Substitutions in a minibinder against a carboxymuconolactone decarboxylase-like protein

The binder covers a proline-rich stretch near the target's N-terminus and a neighbouring helical face rich in lysine and arginine. The target is a bacterial carboxymuconolactone decarboxylase-like domain-containing protein, and the binder is a three-helix design of 76 residues. All structures and binding effects here are computed, not measured.

Target sequence: MKKKSKLPKPPKTFNDFCARYPDLERAWELINRAGETAGGLDEKTRRLIKLGISVGALREGAIHSGVRKASKMGISRRDIEQVVAMAAGTIGMPATVAAFSWVRDTLNDLKPRR

Starting binder: SGMTEEEAERKIVEFFLQFYEEDPVDPEEEKKEAKRVYEELKKELEENGASEEILEDLEDAYLFLEIYFDEEIKNQ

Here is the predicted structure of the unmutated complex.
């Protein structure tokens, strides 16, 4: 019999990982912040670089999230798509087209525009 | 053939980290998108015969994100 009143939790796999490696969880928070403050790149530049890394790693969820954040910061559709185009020489055309499709899916979902 | 339990668990973690990893730029919009993506993933898992335990894990992850975004909206 399932209980419905318990508090919601992050996914079990994520919780198990963090419970087993609490030093990594703390280090992960530092890693996330360290890159952001390591130099003088402005916020939009850092956002586009993070998107490029996600594209290169072919992490669909991270690509969707990165496109939403870039769009909300006012980065143009043309520039967001350029990040994907720049990956072609590194990850190859089939992977680049897949990433392009994910970027376009996100951009199309974000707005009803003409 | 269905999706393995390991594949389903990975998809749930990937869904969760898509939304939880960084401070949202627009938490109201992120909450809406999380709901949409959650519903798509739930349907995919149900169509592939995911166990009740897997579906419960996904639901918990989504409800956690809902609370997280509600707190972010309050703090704007």
């Amino acid at each position: 019999m399932k209980k419905k009143s318990k508090l919601p939790k992050p996914p079990k796999t994520f919780n198990d990982f963090c419970a087993r490696y609490p030093d990594l969880e703390r280090a992960w928070e530092l890693i996330n912040r360290a890159g952001e403050t390591a130099g003088g790149l402005d916020e939009k530049t850092r956002r586009l670089i993070k998107l490029g890394i996600s594209v290169g790693a072919l992490r669909e969820g991270a690509i969707h999230s990165g496109v939403r954040k870039a769009s909300k910061m006012g980065i143009s559709r043309r520039d967001i798509e350029q990040v994907v185009a720049m990956a072609a020489g590194t990850i190859g055309m089939p992977a680049t087209v897949a990433a392009f499709s994910w970027v376009r899916d996100t951009l199309n979902d974000l707005k009803p525009r003409r | 053939s269905g999706m393995t339990e390991e594949e389903a668990e990975r998809k749930i973690v990937e869904f969760f980290l898509q939304f939880y990893e960084e401070d949202p730029v627009d938490p109201e919009e992120e909450k809406k998108e999380a709901k949409r993506v959650y519903e798509e993933l739930k349907k995919e898992l149900e169509e592939n015969g995911a166990s009740e335990e897997i579906l419960e894990d996904l639901e918990d992850a989504y409800l956690f994100l809902e609370i997280y975004f509600d707190e972010e909206i309050k703090n704007q």

Each round modifies the running best, initially the starting binder, and is compared with it.

Round 1. What does Glu33Val/Asp60Gly do, given that binder Glu33 lies against target Arg68 near target Asp109, and binder Asp60 rests on target Pro8? Result: The pair is predicted to strengthen binding and is carried forward. Val33 keeps the Arg68 contact, while binder Gly60 and Ala61 form backbone hydrogen bonds with the backbone of target Lys9. Relief of charge repulsion, a closer backbone approach, or both may be responsible.

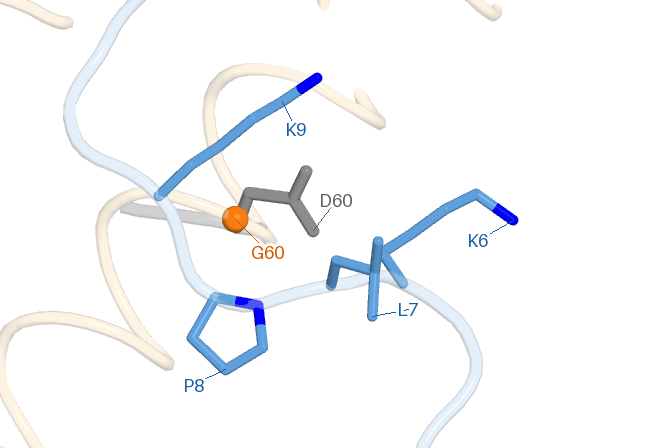
Asp60Gly near target Pro8 and Lys9, with the old side chain gray, the new residue orange and target residues blue. Only one of the repeated predictions is pictured each time, with dashes for its possible hydrogen bonds; the text goes by what most predictions agree on, which may be fewer bonds.

Round 2. Binder Glu22 and Glu30 form salt bridges with target Arg33 and Arg68, respectively, and binder Phe64 covers target Pro8, Lys9 and Pro10. How does Glu22Arg/Glu30Asp/Phe64Trp fare? Result: It ranks far worse, with no reliable placement on the target. The charge reversal, shorter acid and larger ring are all possible causes.

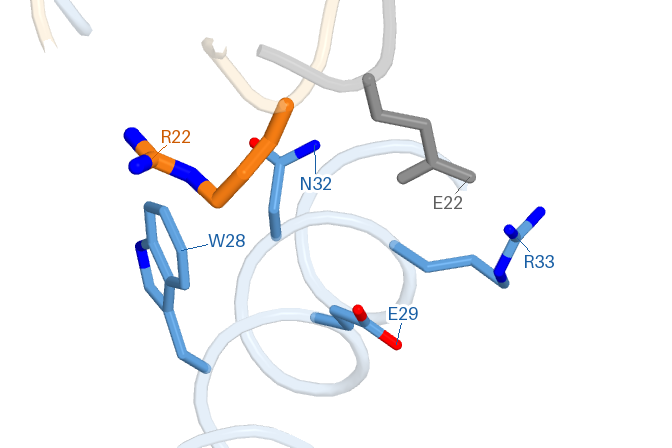
Glu22Arg near target Trp28, Glu29, Asn32 and Arg33.

Round 3. What follows from Glu30Arg/Glu66Gln, when binder Glu30 pairs with target Arg68 and binder Glu66 has no lasting target contact? Result: The predicted loss is large, and the binding geometry becomes uncertain. Arg30 may repel its former partner, although that substitution is not tested alone.

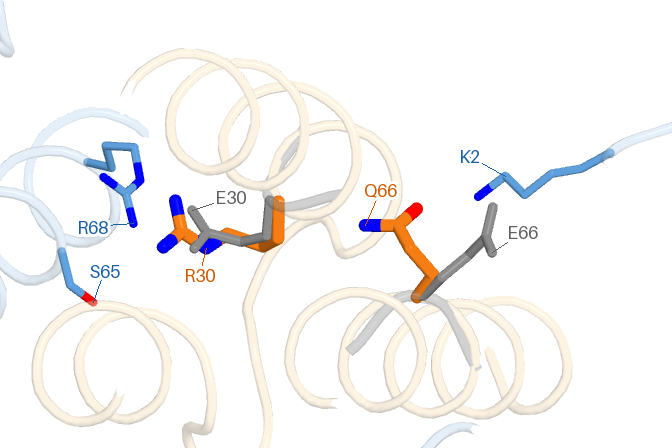
Glu30Arg/Glu66Gln overlaid on the earlier design's pose, with target Lys2, Ser65 and Arg68.

Round 4. Binder Phe19, in helix 1, leans on target Arg68, and binder loop residue Pro24 grazes target Lys69. What is the effect of Phe19Trp/Pro24Tyr? Result: The modelled interface deteriorates. Trp19 only brushes Arg68, Tyr24 finds no stable partner, and binder Glu21 loses its bonds to target Ser65 and Lys69. The larger rings may fit this region less well.

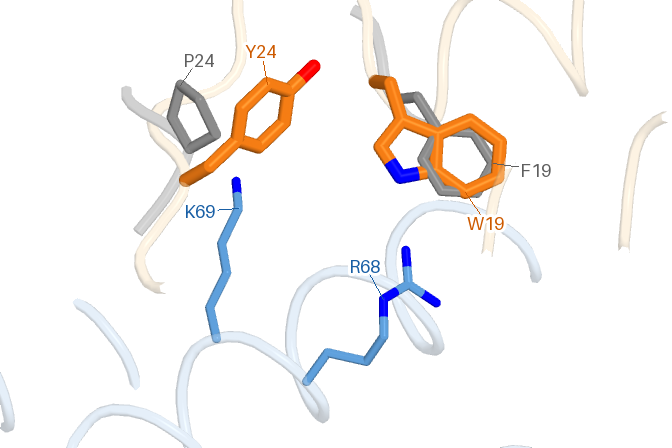
Phe19Trp/Pro24Tyr beside target Arg68 and Lys69.

Round 5. Binder Phe19 touches target Arg68, binder Arg36 pairs with target Asp109 near target Arg113, and binder Gly60 bonds to the backbone of target Lys9. How does Phe19Trp/Arg36Met/Gly60Phe compare? Result: It is predicted to bind far worse, and no dependable complex emerges. A ring at position 60 could obstruct the backbone approach, and methionine cannot keep the salt bridge, but the three effects cannot be separated.

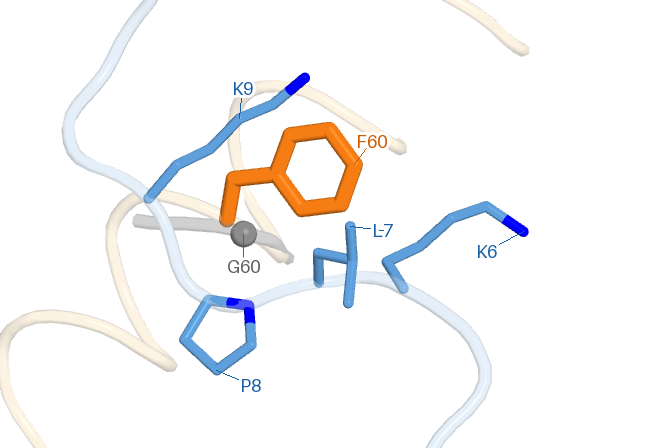
Gly60Phe overlaid on the earlier design's pose, with target Lys6 through Lys9.

Round 6. In helix 1, binder Gln18 contacts target Gly61 and hydrogen-bonds to target Arg68 and, through the backbone, Ser65. What does Gln18Glu change? Result: This is a predicted gain, and it joins the running best. Glu18 keeps the Gly61 and Ser65 contacts and forms a salt bridge with Arg68. Adding a complementary charge with almost no change in shape probably explains the benefit.

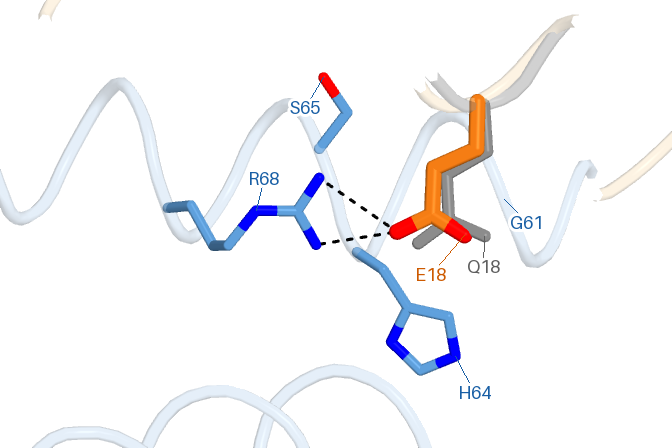
Gln18Glu with target Gly61, His64, Ser65 and Arg68.

Round 7. With binder Glu18 now contacting target Gly61, Ser65 and Arg68, how does Glu18Met fare? Result: It is predicted to weaken binding greatly. Met18 retains the Gly61 and Ser65 contacts but makes no bond to Arg68. The order of glutamate, glutamine, then methionine suggests that this arginine favors a charged partner over a neutral polar one, and either over a nonpolar one.

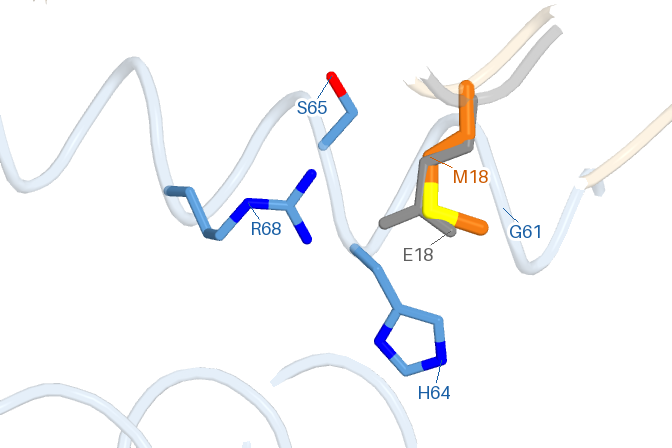
Glu18Met with target Gly61, His64, Ser65 and Arg68.

Round 8. Binder Glu22 now pairs with target Arg47 and Lys50 near target Glu36, binder Arg36 skims target Asp109, and binder Leu63 rests on target Pro8. What comes of Glu22Arg/Arg36Gln/Leu63Val? Result: The design ranks far worse and cannot be placed with confidence. Repulsion between Arg22 and the basic patch is plausible, as is poorer reach from the shorter valine.

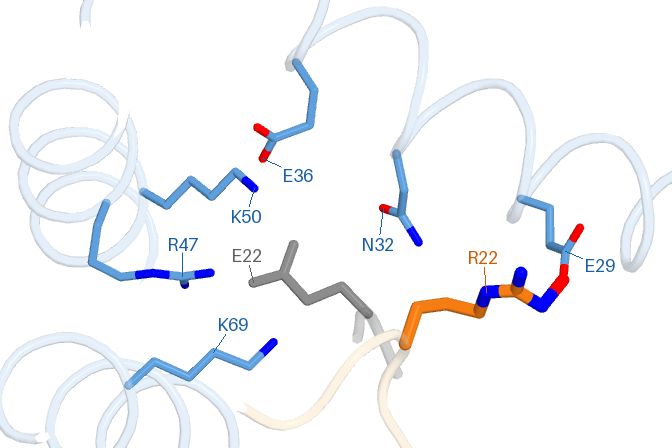
Glu22Arg near target Glu36, Arg47 and Lys50.

Round 9. What does Asp57Gln do in helix 3, where binder Asp57 touches target Pro11 and hydrogen-bonds to the backbone of target Lys12? Result: The variant is predicted to bind worse. Gln57 keeps the hydrogen bond but leaves Pro11. Elsewhere, binder Val25 loses target Met73, and binder Asp23 gains a backbone hydrogen bond to target Lys69. The lost negative charge may matter beside this lysine-rich stretch.

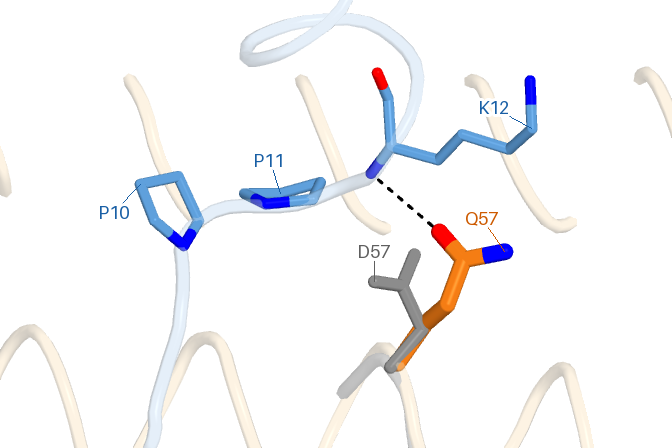
Asp57Gln beside target Pro10, Pro11 and Lys12.

Round 10. Binder loop residue Asp26 lies against target Lys72 and forms a salt bridge with it. How does Asp26Trp compare? Result: It brings a predicted loss. Trp26 spreads over target Lys69, Lys72 and Met73, and binder Glu9 gains a hydrogen bond to target Thr13. However, the Lys72 salt bridge goes, binder Val25 loses both lysines, and binder Glu22 loses target Lys50. The added surface apparently does not repay these losses.

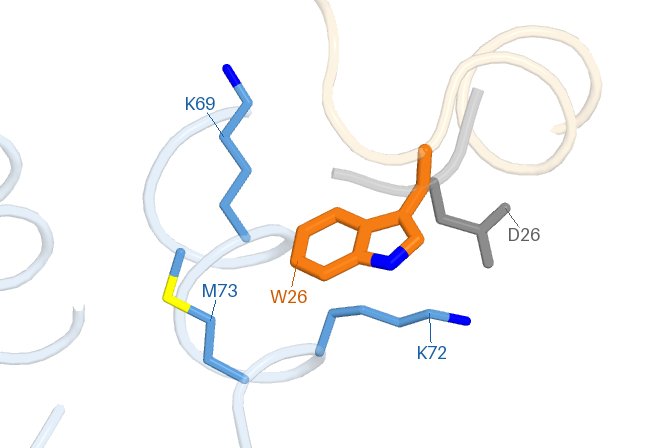
Asp26Trp with target Lys69, Lys72 and Met73.

Round 11. Binder Glu21 hydrogen-bonds to target Ser65, while binder Ala61 meets target Pro11 and bonds to the backbone of target Lys9. What follows from Glu21Thr/Ala61Gln? Result: The modelled interface deteriorates sharply. Thr21 just reaches target Trp28 and Asn32, and Gln61 keeps Pro11 but loses the backbone bond. Binder Ile12 and Asp57 come off Pro11, and binder Val13 off target Thr13, suggesting that glutamine crowds this site, though Thr21 may also contribute.

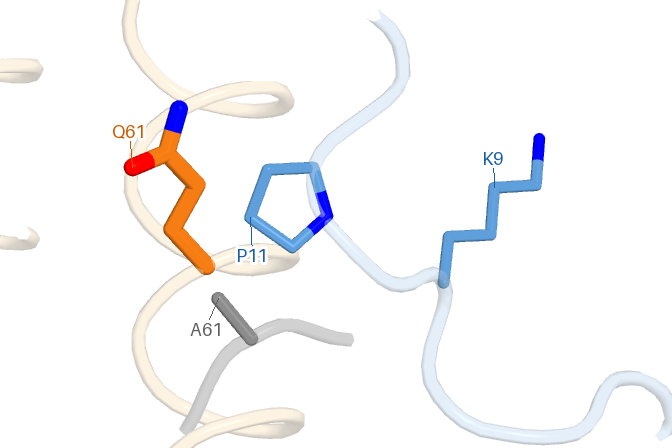
Ala61Gln beside target Lys9 and Pro11.

Round 12. How does Glu21Lys/Asp57Asn/Ile67Phe fare, when binder Glu21 bonds to target Ser65, binder Asp57 contacts target Pro11 and Lys12, and binder Ile67 touches target Pro8? Result: It is predicted to bind far worse, with no trustworthy arrangement of the chains. Removing two acids and adding a lysine may suit this basic surface poorly, and the new ring's role is unknown.

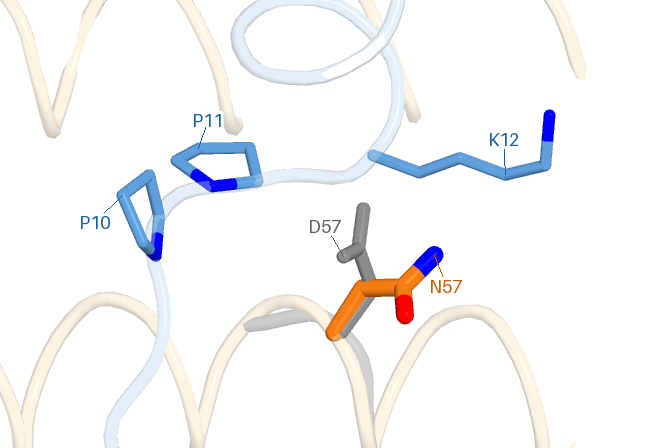
Asp57Asn overlaid on the earlier design's pose, with target Pro10, Pro11 and Lys12.

Round 13. Binder Glu22 pairs with target Arg47 and Lys50, binder Asp26 pairs with target Lys72, and binder Asp57 contacts target Pro11 and Lys12. What does Glu22Gln/Asp26Ala/Asp57Glu do? Result: A large predicted loss follows. Gln22 shifts to target Trp28, Glu29 and Asn32, Ala26 still touches Lys72, Glu57 preserves the old contacts, and binder Glu9 gains hydrogen bonds to target Thr13. The loop's missing salt bridges are the likeliest cause.

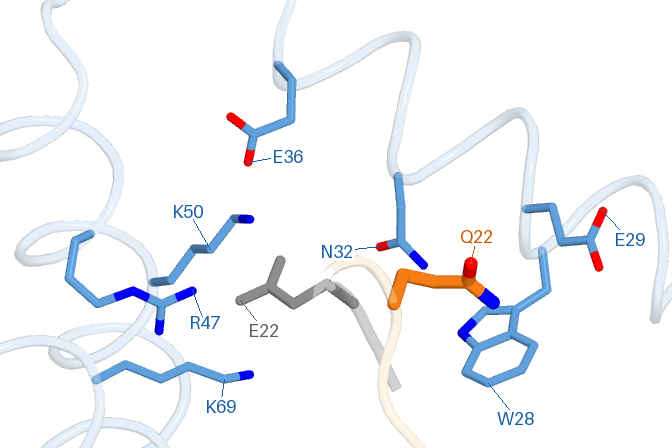
Glu22Gln among target Trp28, Glu29, Asn32, Arg47 and Lys50.

Round 14. What is the effect of Phe19Tyr/Phe64Leu, with binder Phe19 against target Arg68 and binder Phe64 across target Pro8, Lys9 and Pro10? Result: The pair ranks far worse, leaving the binder's position unresolved. Prolines often favor aromatic faces, which leucine lacks, but the new hydroxyl at position 19 could also matter.

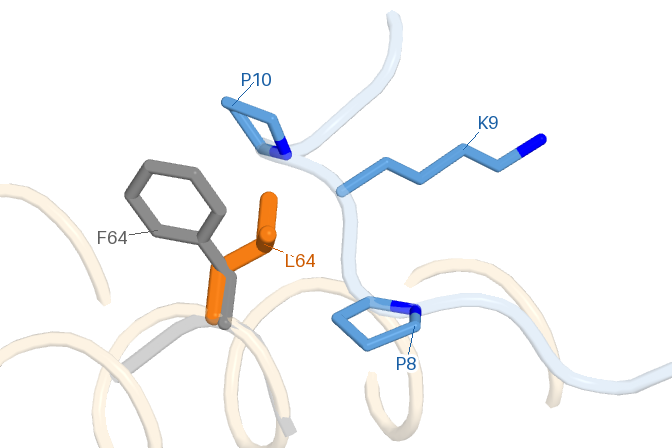
Phe64Leu overlaid on the earlier design's pose, with target Pro8, Lys9 and Pro10.

Round 15. Binder Phe16 sits against target Pro10, Pro11 and Phe14, binder Ala34 has no persistent target contact, and binder Phe64 covers target Pro8 through Pro10. How does Phe16Trp/Ala34Ser/Phe64Tyr compare? Result: The modelled interface improves, and all three substitutions enter the running best. Both rings keep their partners, Ser34 stays clear of the target, and binder Leu17 moves from target Phe14 to Trp28. The new rings may stack better on the prolines, but the contacts do not identify the cause.

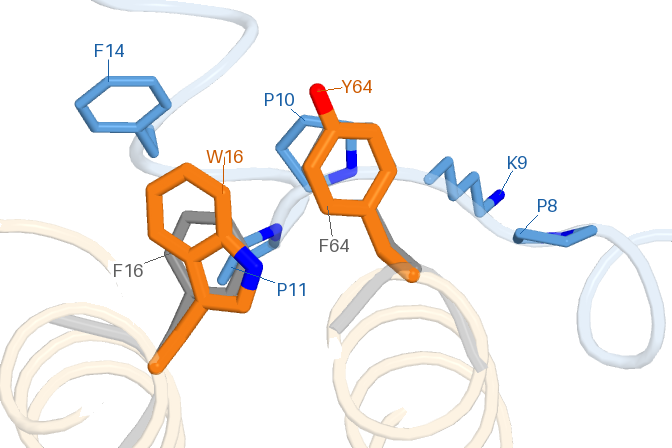
Phe16Trp/Phe64Tyr with target Pro8 through Pro11 and Phe14.

Round 16. What comes of Tyr20Met/Glu71Lys, where binder Tyr20 touches target Trp28 and binder Glu71 has no regular target partner? Result: Predicted binding is about the same, so the running best stays. Neither new residue holds a target contact, suggesting that the Tyr20 contact contributes little.

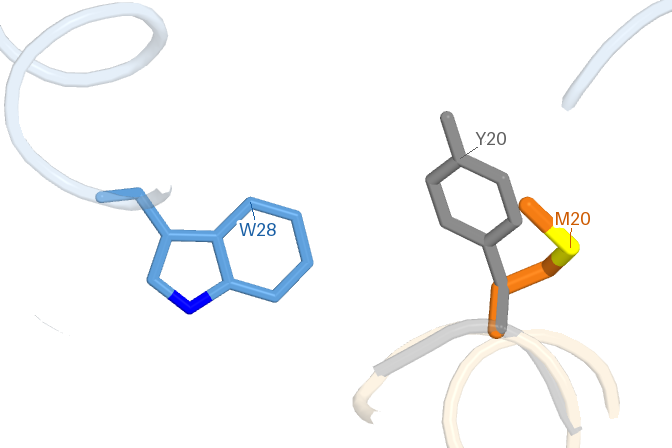
Tyr20Met near target Trp28.

Round 17. Binder Val37 makes no sustained target contact, binder Glu56 touches target Ser5, and binder Ala61 contacts target Lys9 and Pro11. How does Val37Arg/Glu56Asp/Ala61Ser fare? Result: It ranks about level and is not kept. Asp56 forms salt bridges with target Lys3 and Lys6, Ser61 preserves alanine's contacts, and binder Leu17 regains target Phe14. Meanwhile, Arg37 approaches the like-charged target Arg68, and binder Asp57 loses Pro11, so the effects may cancel.

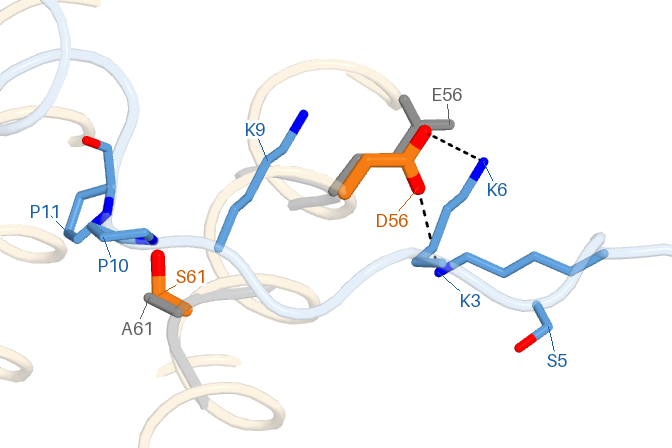
Glu56Asp/Ala61Ser with target Lys3, Ser5, Lys6, Lys9 and Pro11.

The overall best is the design from round 15. It carries Phe16Trp/Gln18Glu/Glu33Val/Ala34Ser/Asp60Gly/Phe64Tyr, ranks far better than the start, and has a confidently predicted interface.

Final binder: SGMTEEEAERKIVEFWLEFYEEDPVDPEEEKKVSKRVYEELKKELEENGASEEILEDLEGAYLYLEIYFDEEIKNQ

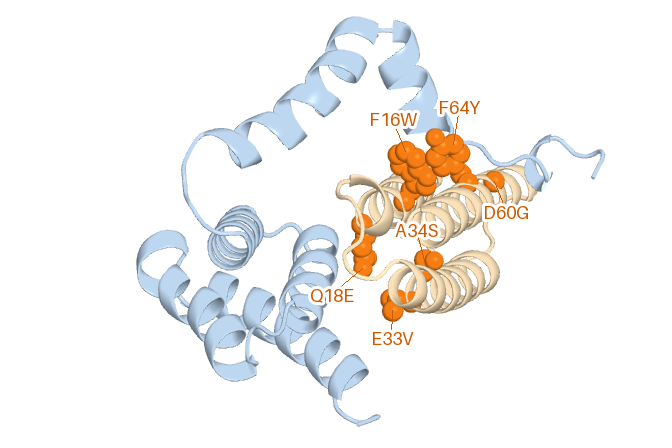
The final complex, with the target pale blue, the binder pale orange and side chains that differ from the start as orange spheres.

Along the target's proline-rich stretch, the predictions favor aromatic rings at binder positions 16 and 64, supported by aliphatic Ile12, Val13, Leu63 and Ile67. They also favor small residues where the backbones meet at target Lys9: glycine at binder position 60 and alanine, or perhaps serine, at 61. These preferences are inferred from contacts and combined substitutions.

Against the target's basic residues, the predictions favor acids. Single substitutions support binder Glu18 facing target Arg68, binder Asp26 facing target Lys72, and binder Asp57 beside target Lys12. Combined substitutions suggest keeping binder Glu22 and Glu30 as well, along with Phe19 and an uncharged residue at position 33. On this computed evidence, avoid reversing or removing those charges, trading a salt bridge for nonpolar surface, and adding bulk at binder positions 60 and 61.